The target is a SpoU rRNA methylase family protein from Leeuwenhoekiella.

Target sequence: MKTKQLNHEETQLAPQPLPFVLVCDRVNSPANAGSLFRLADALGIEHIYFCQASLNFESTRLKRTARSSEKQVAYTAVEDVETLLLQLKNEGFSCIGLELTTQSIPLETFKHQAFEKIALVLGNERHGIDQRILEQLDYLTYIPMHGKNSSMNVSQAAAIAAYQLLNAPKHER

Starting minibinder: MNLEEIIKLVTKELPEKSRKKIKKEVEEIMKKAGGKKKLDVIREIGAVLFKHGASYENVSKFMKWYYENEEKFEKENEQQ

Predicted starting complex, target first:
Amino acid sequence: MKTKQLNHEETQLAPQPLPFVLVCDRVNSPANAGSLFRLADALGIEHIYFCQASLNFESTRLKRTARSSEKQVAYTAVEDVETLLLQLKNEGFSCIGLELTTQSIPLETFKHQAFEKIALVLGNERHGIDQRILEQLDYLTYIPMHGKNSSMNVSQAAAIAAYQLLNAPKHER
Amino acid sequence: MNLEEIIKLVTKELPEKSRKKIKKEVEEIMKKAGGKKKLDVIREIGAVLFKHGASYENVSKFMKWYYENEEKFEKENEQQ
Repeated sequence: MKTKQLNHEETQLAPQPLPFVLVCDRVNSPANAGSLFRLADALGIEHIYFCQASLNFESTRLKRTARSSEKQVAYTAVEDVETLLLQLKNEGFSCIGLELTTQSIPLETFKHQAFEKIALVLGNERHGIDQRILEQLDYLTYIPMHGKNSSMNVSQAAAIAAYQLLNAPKHER
Repeated sequence: MNLEEIIKLVTKELPEKSRKKIKKEVEEIMKKAGGKKKLDVIREIGAVLFKHGASYENVSKFMKWYYENEEKFEKENEQQ
């Protein structure tokens, strides 16, 4: 098979993705926030909610990592994540937590699940998603891992989960 | 402040039609509340507030009211 790298003029515009937002519970690393901005821009994620975070959005580290994507992606700093989740559910979002818990199921079990609007909930880099927030979510999922390292960076985990959820097959109703 | 008073406070800016629907739906929720966790009931009421046009700020006020009273109710139950 012969192939070549396409230039920008040869690239077709992708279809609009389903409505998808990130809800970040105490994501405090500027590098992680910057990576989440790049992810959101690339995948057409329409909004990032940074909840109870100690972030400086003017941070050089954040801006360098985001590579100007923070200027393209809508975001809000939020103090009351529980009320935000009630609001998102009222707007028709399925709220999905990415966390290893006694109730979470493997991410691959969602590859055939049809969602109309998605709020992907991400946790603190060290402590994960707060217990009270976990109890409010519609679904809990985790990425099965087979290496000796017991954890994955939150922005990397978000990328795998968001891509999987955005590309799940849809079923006729 | 009791449940009725906080709901009236956080919905006072809504049209009368909306306030009446909220009152009716909250009454229905409270009729079915037996056996449910208090927080689950409170979240159902919060959803009704959003459904009928309450702002994020006012629903957040309602949720804060609940948490400010949560510890008091837990202590009373432990003494019974």

All structures and binding outcomes here are computer predictions, not measurements.

The first mutant changed F to W at position 50, in the binder's third helix, where F50 lay against the target's T83, L86, Q87 and N90. Predicted affinity fell sharply from that of the starting design, which remained the parent. The model could no longer place the binder reliably, perhaps because tryptophan's larger ring did not fit against this target helix.

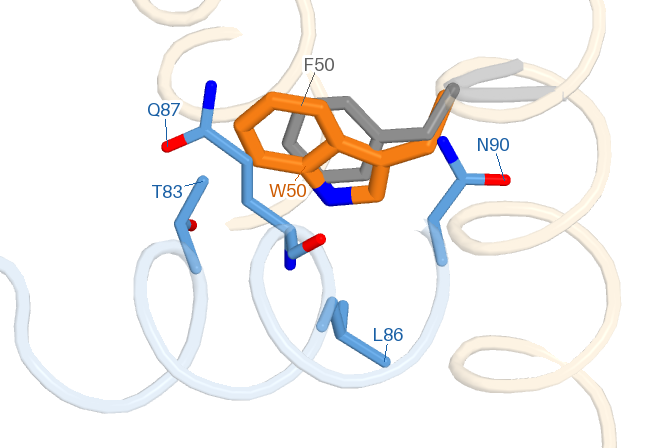
F to W at position 50, overlaid on the parent's pose near target T83, L86, Q87 and N90, with the old side chain gray, the new one orange and target residues blue. These views use one predicted model apiece and draw its polar contacts as dashes; the text counts only contacts that most of the models share.

The next mutant combined K to Q at position 51 with Y to L at position 56. The backbone of K51 had hydrogen bonded to target N90. Y56, in helix 4, had rested on target V78, T83, L84 and Q87 and hydrogen bonded to the backbone of D80. The pair was predicted to bind much worse, and no dependable pose emerged. Losing the broad aromatic ring is a plausible cause, though neither mutation was tested alone.

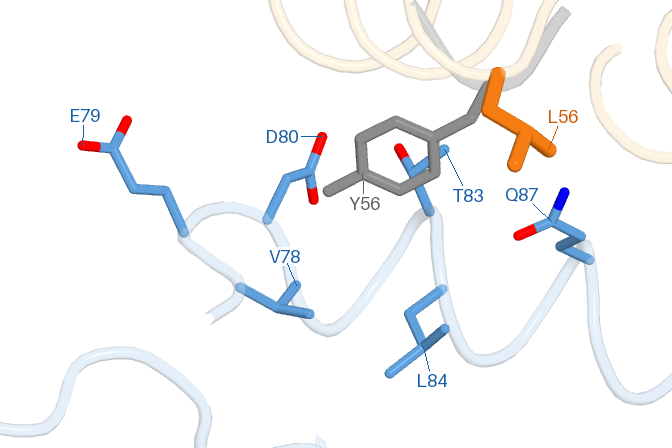
Y to L at position 56, overlaid on the parent's pose beside target V78, D80, T83, L84 and Q87.

Back in helix 3, A to M at position 47 replaced a small side chain that only grazed target N90. Predicted affinity rose, and this mutant became the parent. M47 reached across the target's L86, K89 and N90. Its long, flexible, nonpolar side chain probably covered surface that alanine had left exposed.

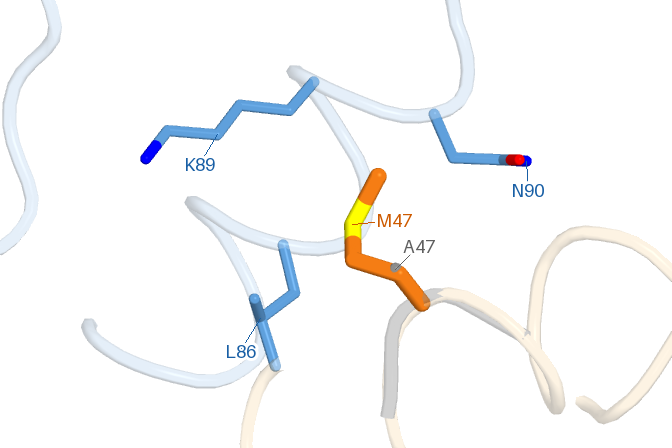
A to M at position 47, with target L86, K89 and N90.

M to H at position 63 altered a helix 4 residue in light contact with target D80, E82, T83 and L86. The mutant was predicted to bind far worse than the parent. The binder took up a different pose, with H63 against target I105 and P106. A rigid, polar ring may have been hard to accommodate at the original site.

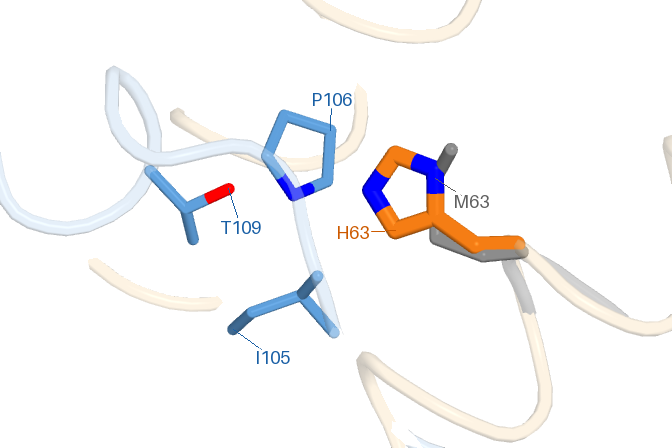
M to H at position 63, with the parent overlaid on the new pose near target I105, P106 and T109.

S to A at position 60 removed a hydroxyl from helix 4, where the serine had hydrogen bonded to target D80 and sat against T83. Predicted affinity fell, so the serine stayed. A60 still touched T83 but could not make the hydrogen bond, which likely left the acidic D80 short of a partner.

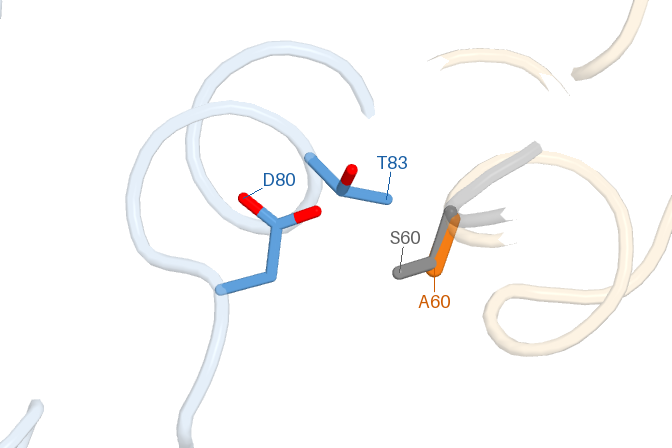
S to A at position 60, with target D80 and T83.

L to E at position 9 came together with G to M at position 46. L9, in helix 1, had no lasting contact with the target, while G46, in helix 3, just brushed target L86. The result was a steep fall in predicted affinity, with no reliable placement of the binder. Methionine might have crowded the interface, or the new charge might have unsettled the binder's own fold.

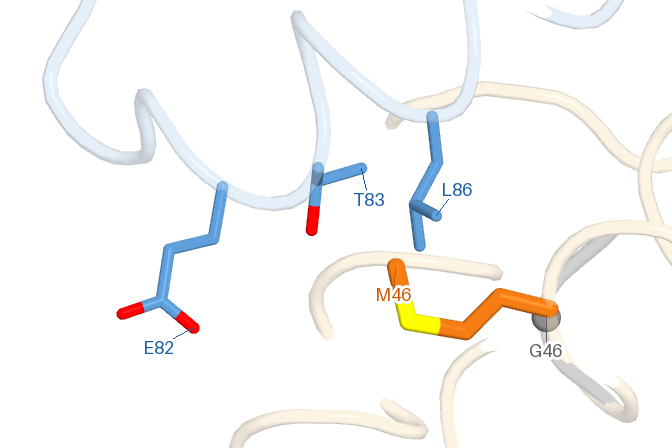
G to M at position 46, overlaid on the parent's pose near target E82, T83 and L86.

Another mutant paired G to M at position 46 with K to E at position 17, a helix 2 residue that made no consistent target contact. It too was predicted to bind much worse and had no convincing pose, so the parent stood. The shared methionine was the likelier culprit, suggesting little room between position 46 and target L86, although it was never tried on its own.

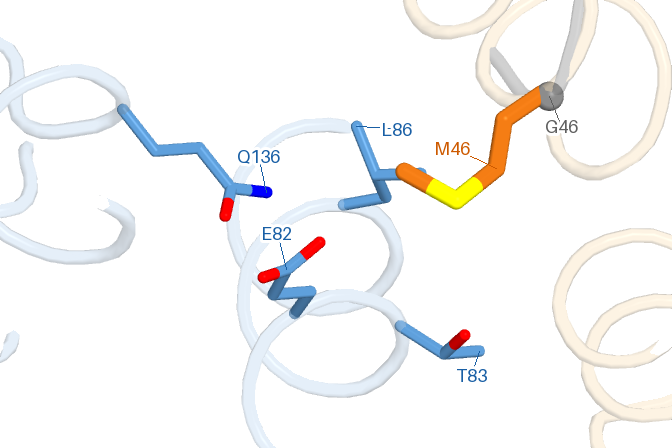
G to M at position 46 in the mutant with E17, overlaid on the parent's pose near target E82, T83, L86 and Q136.

M to N at position 47 put a short amide where methionine had spanned target L86, K89 and N90. Predicted affinity dropped a long way, and M47 was kept. Asparagine only skimmed L86 and N90. Like the original alanine, it seemed to lack the nonpolar reach to cover this patch.

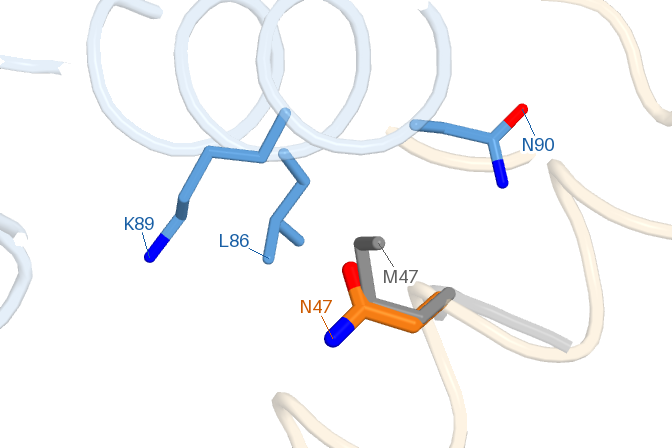
M to N at position 47, with target L86, K89 and N90.

Next came R to Y at position 43, in helix 3. The arginine had formed a salt bridge with target E82 and leaned on L86 and Q136. This mutant was predicted to bind worse and was set aside. Y43 preserved the packing and hydrogen bonded to E82, but a neutral hydroxyl was probably a weaker partner for that carboxylate than a positive charge.

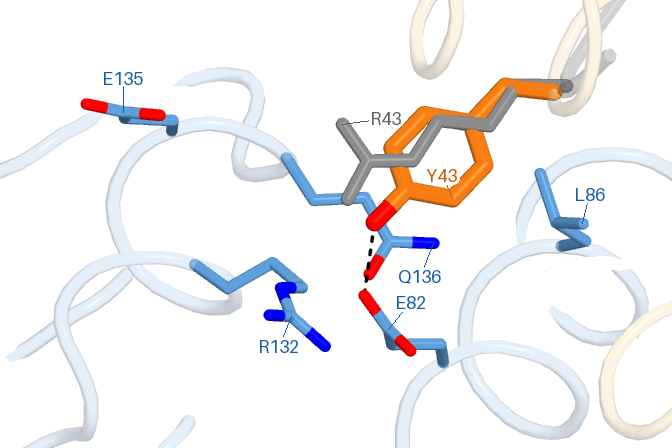
R to Y at position 43, with target E82, L86, R132 and Q136.

Y to F at position 56 removed the hydroxyl from a tyrosine that, in this parent, hydrogen bonded to the backbone of target D80 and lay on T83, L84 and Q87. Predicted affinity was essentially unchanged, and the parent kept Y56. F56 lost the hydrogen bond but settled against D80, T83 and L84. The ring apparently mattered more than the hydroxyl, consistent with the earlier mutant that carried leucine here.

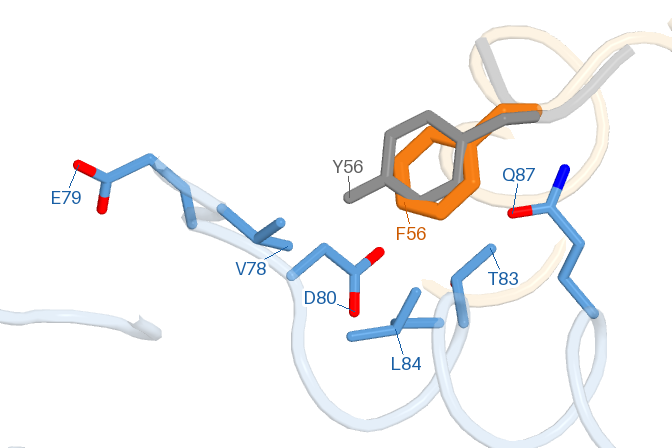
Y to F at position 56, with target D80, T83, L84 and Q87.

S to A at position 60 was then combined with M to H at position 63, replacing both the serine bonded to target D80 and the methionine that grazed D80, E82, T83 and L86. The double mutant was predicted to bind far worse, and its position on the target was uncertain. Each mutation had lowered predicted affinity alone, and neither appeared to compensate for the other.

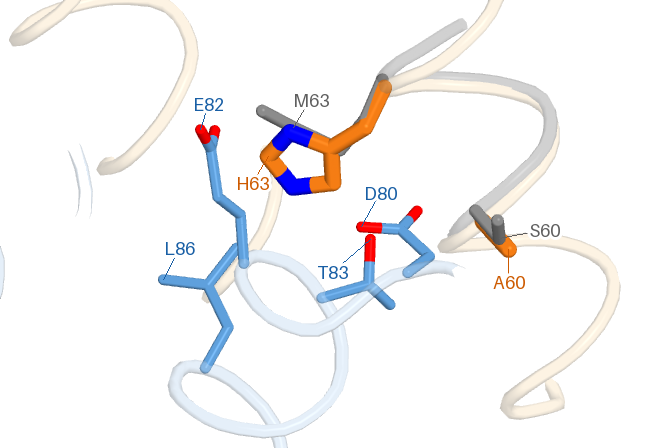
S to A at position 60 and M to H at position 63, overlaid on the parent's pose near target D80, E82, T83 and L86.

S to A at position 60 was also tried with Y to R at position 67, further along helix 4. S60 had bonded to target D80, while Y67 had hydrogen bonded to target E82 and rested against E82 and R132. Predicted affinity rose, and both mutations passed into the new parent.

R67 formed salt bridges with D80 and E82, and A60 stayed against T83. Elsewhere, binder K37 paired with target E135 and binder L39 met target R132, although binder R43 now sat close to the like charge of R132. Since A60 alone had been unfavorable, the arginine probably drove the gain, perhaps by taking over as the partner of D80. Whether it would have done as well alongside S60 was not tested.

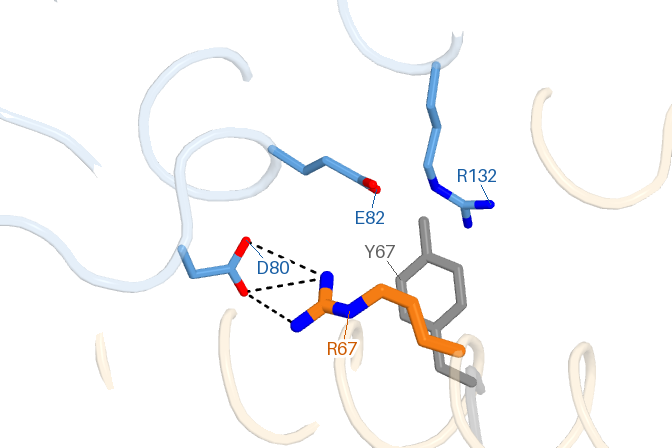
Y to R at position 67, with target D80, E82 and R132.

In this parent, M63 packed against target L86, and M to H at position 63 was tried again. Predicted affinity fell steeply, so methionine remained. H63 hydrogen bonded to target T83 and touched T83 and L86, but the binder's K37 lost its salt bridge to E135, and its L39 and R43 drew away from R132. A new hydrogen bond was evidently not enough. Taken together, the histidine mutants suggested that a flexible, nonpolar side chain seated the binder better.

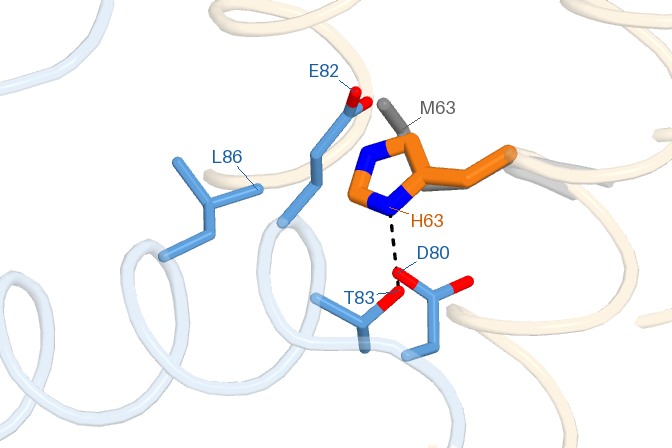
M to H at position 63, with target D80, E82, T83 and L86.

G to P at position 46 was paired with F to M at position 50. The glycine had lightly touched target L86, and the phenylalanine had covered T83, L86, Q87 and N90. This mutant was predicted to bind much worse, with no trustworthy pose, and was dropped. Proline may have distorted helix 3, and methionine lacked the flat face of the ring, but their effects could not be separated.

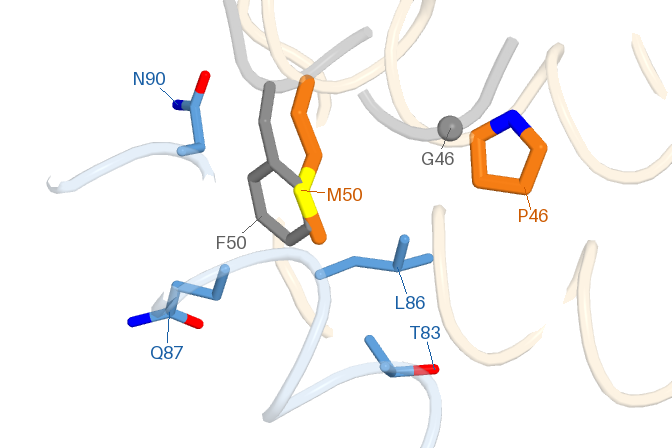
G to P at position 46 and F to M at position 50, overlaid on the parent's pose near target T83, L86, Q87 and N90.

E to K at position 44 reversed the charge of a helix 3 residue with no persistent target contact. The mutant was predicted to bind better and became the parent. K44 made no stable contact either, and the salt bridge from binder K37 to target E135 disappeared, so the contacts did not explain the gain. A longer-range attraction to the target's acidic residues was one possibility.

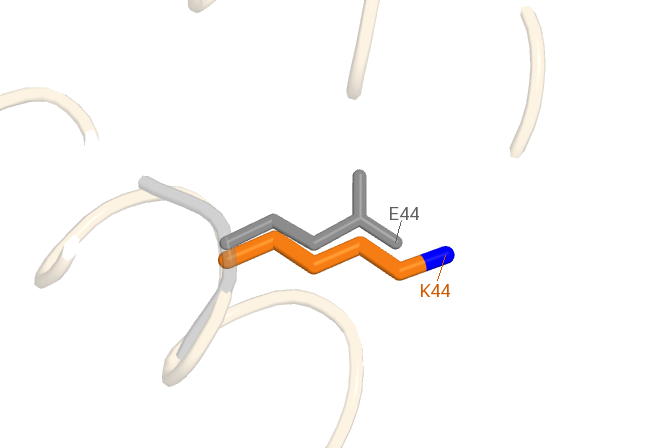
E to K at position 44, with no target residue near enough to be drawn.

That mutant was the best design overall. It differed from the start by carrying K44, M47, A60 and R67, had a confidently modelled interface, and was predicted to bind far better.

Final sequence: MNLEEIIKLVTKELPEKSRKKIKKEVEEIMKKAGGKKKLDVIRKIGMVLFKHGASYENVAKFMKWYRENEEKFEKENEQQ

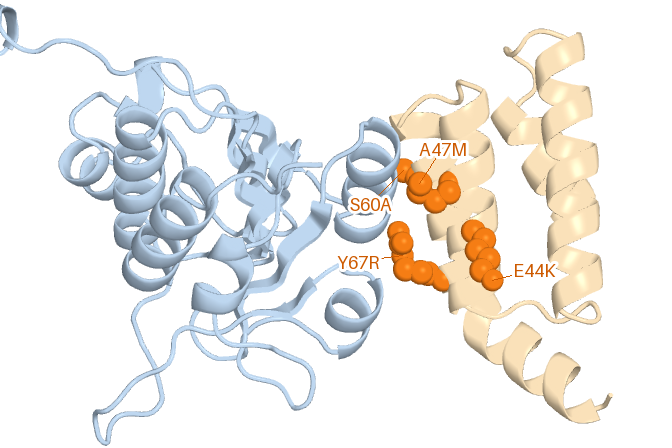
The final complex, with the target pale blue, the binder pale orange and the side chains that differ from the start as orange spheres.

For this target, the predictions favored binder helices 3 and 4 packed closely against the stretch from target D80 to N90. On the binder, that meant phenylalanine at 50, an aromatic ring at 56, and flexible, nonpolar methionines at 47 and 63 beside target L86, with V59 resting on target T83. Positive charge suited the target's acidic D80 and E82, with arginine at both 43 and 67, and alanine at 60 was favored only in the company of R67. Binder L39 and E70 met target R132, and lysine was preferred to glutamate at 44 for reasons that remained unclear.

The predictions argued against tryptophan at 50, a short polar side chain at 47, histidine at 63 and trading the charge at 43 for tyrosine. Glycine looked safest at 46, though its replacements were only seen alongside other mutations.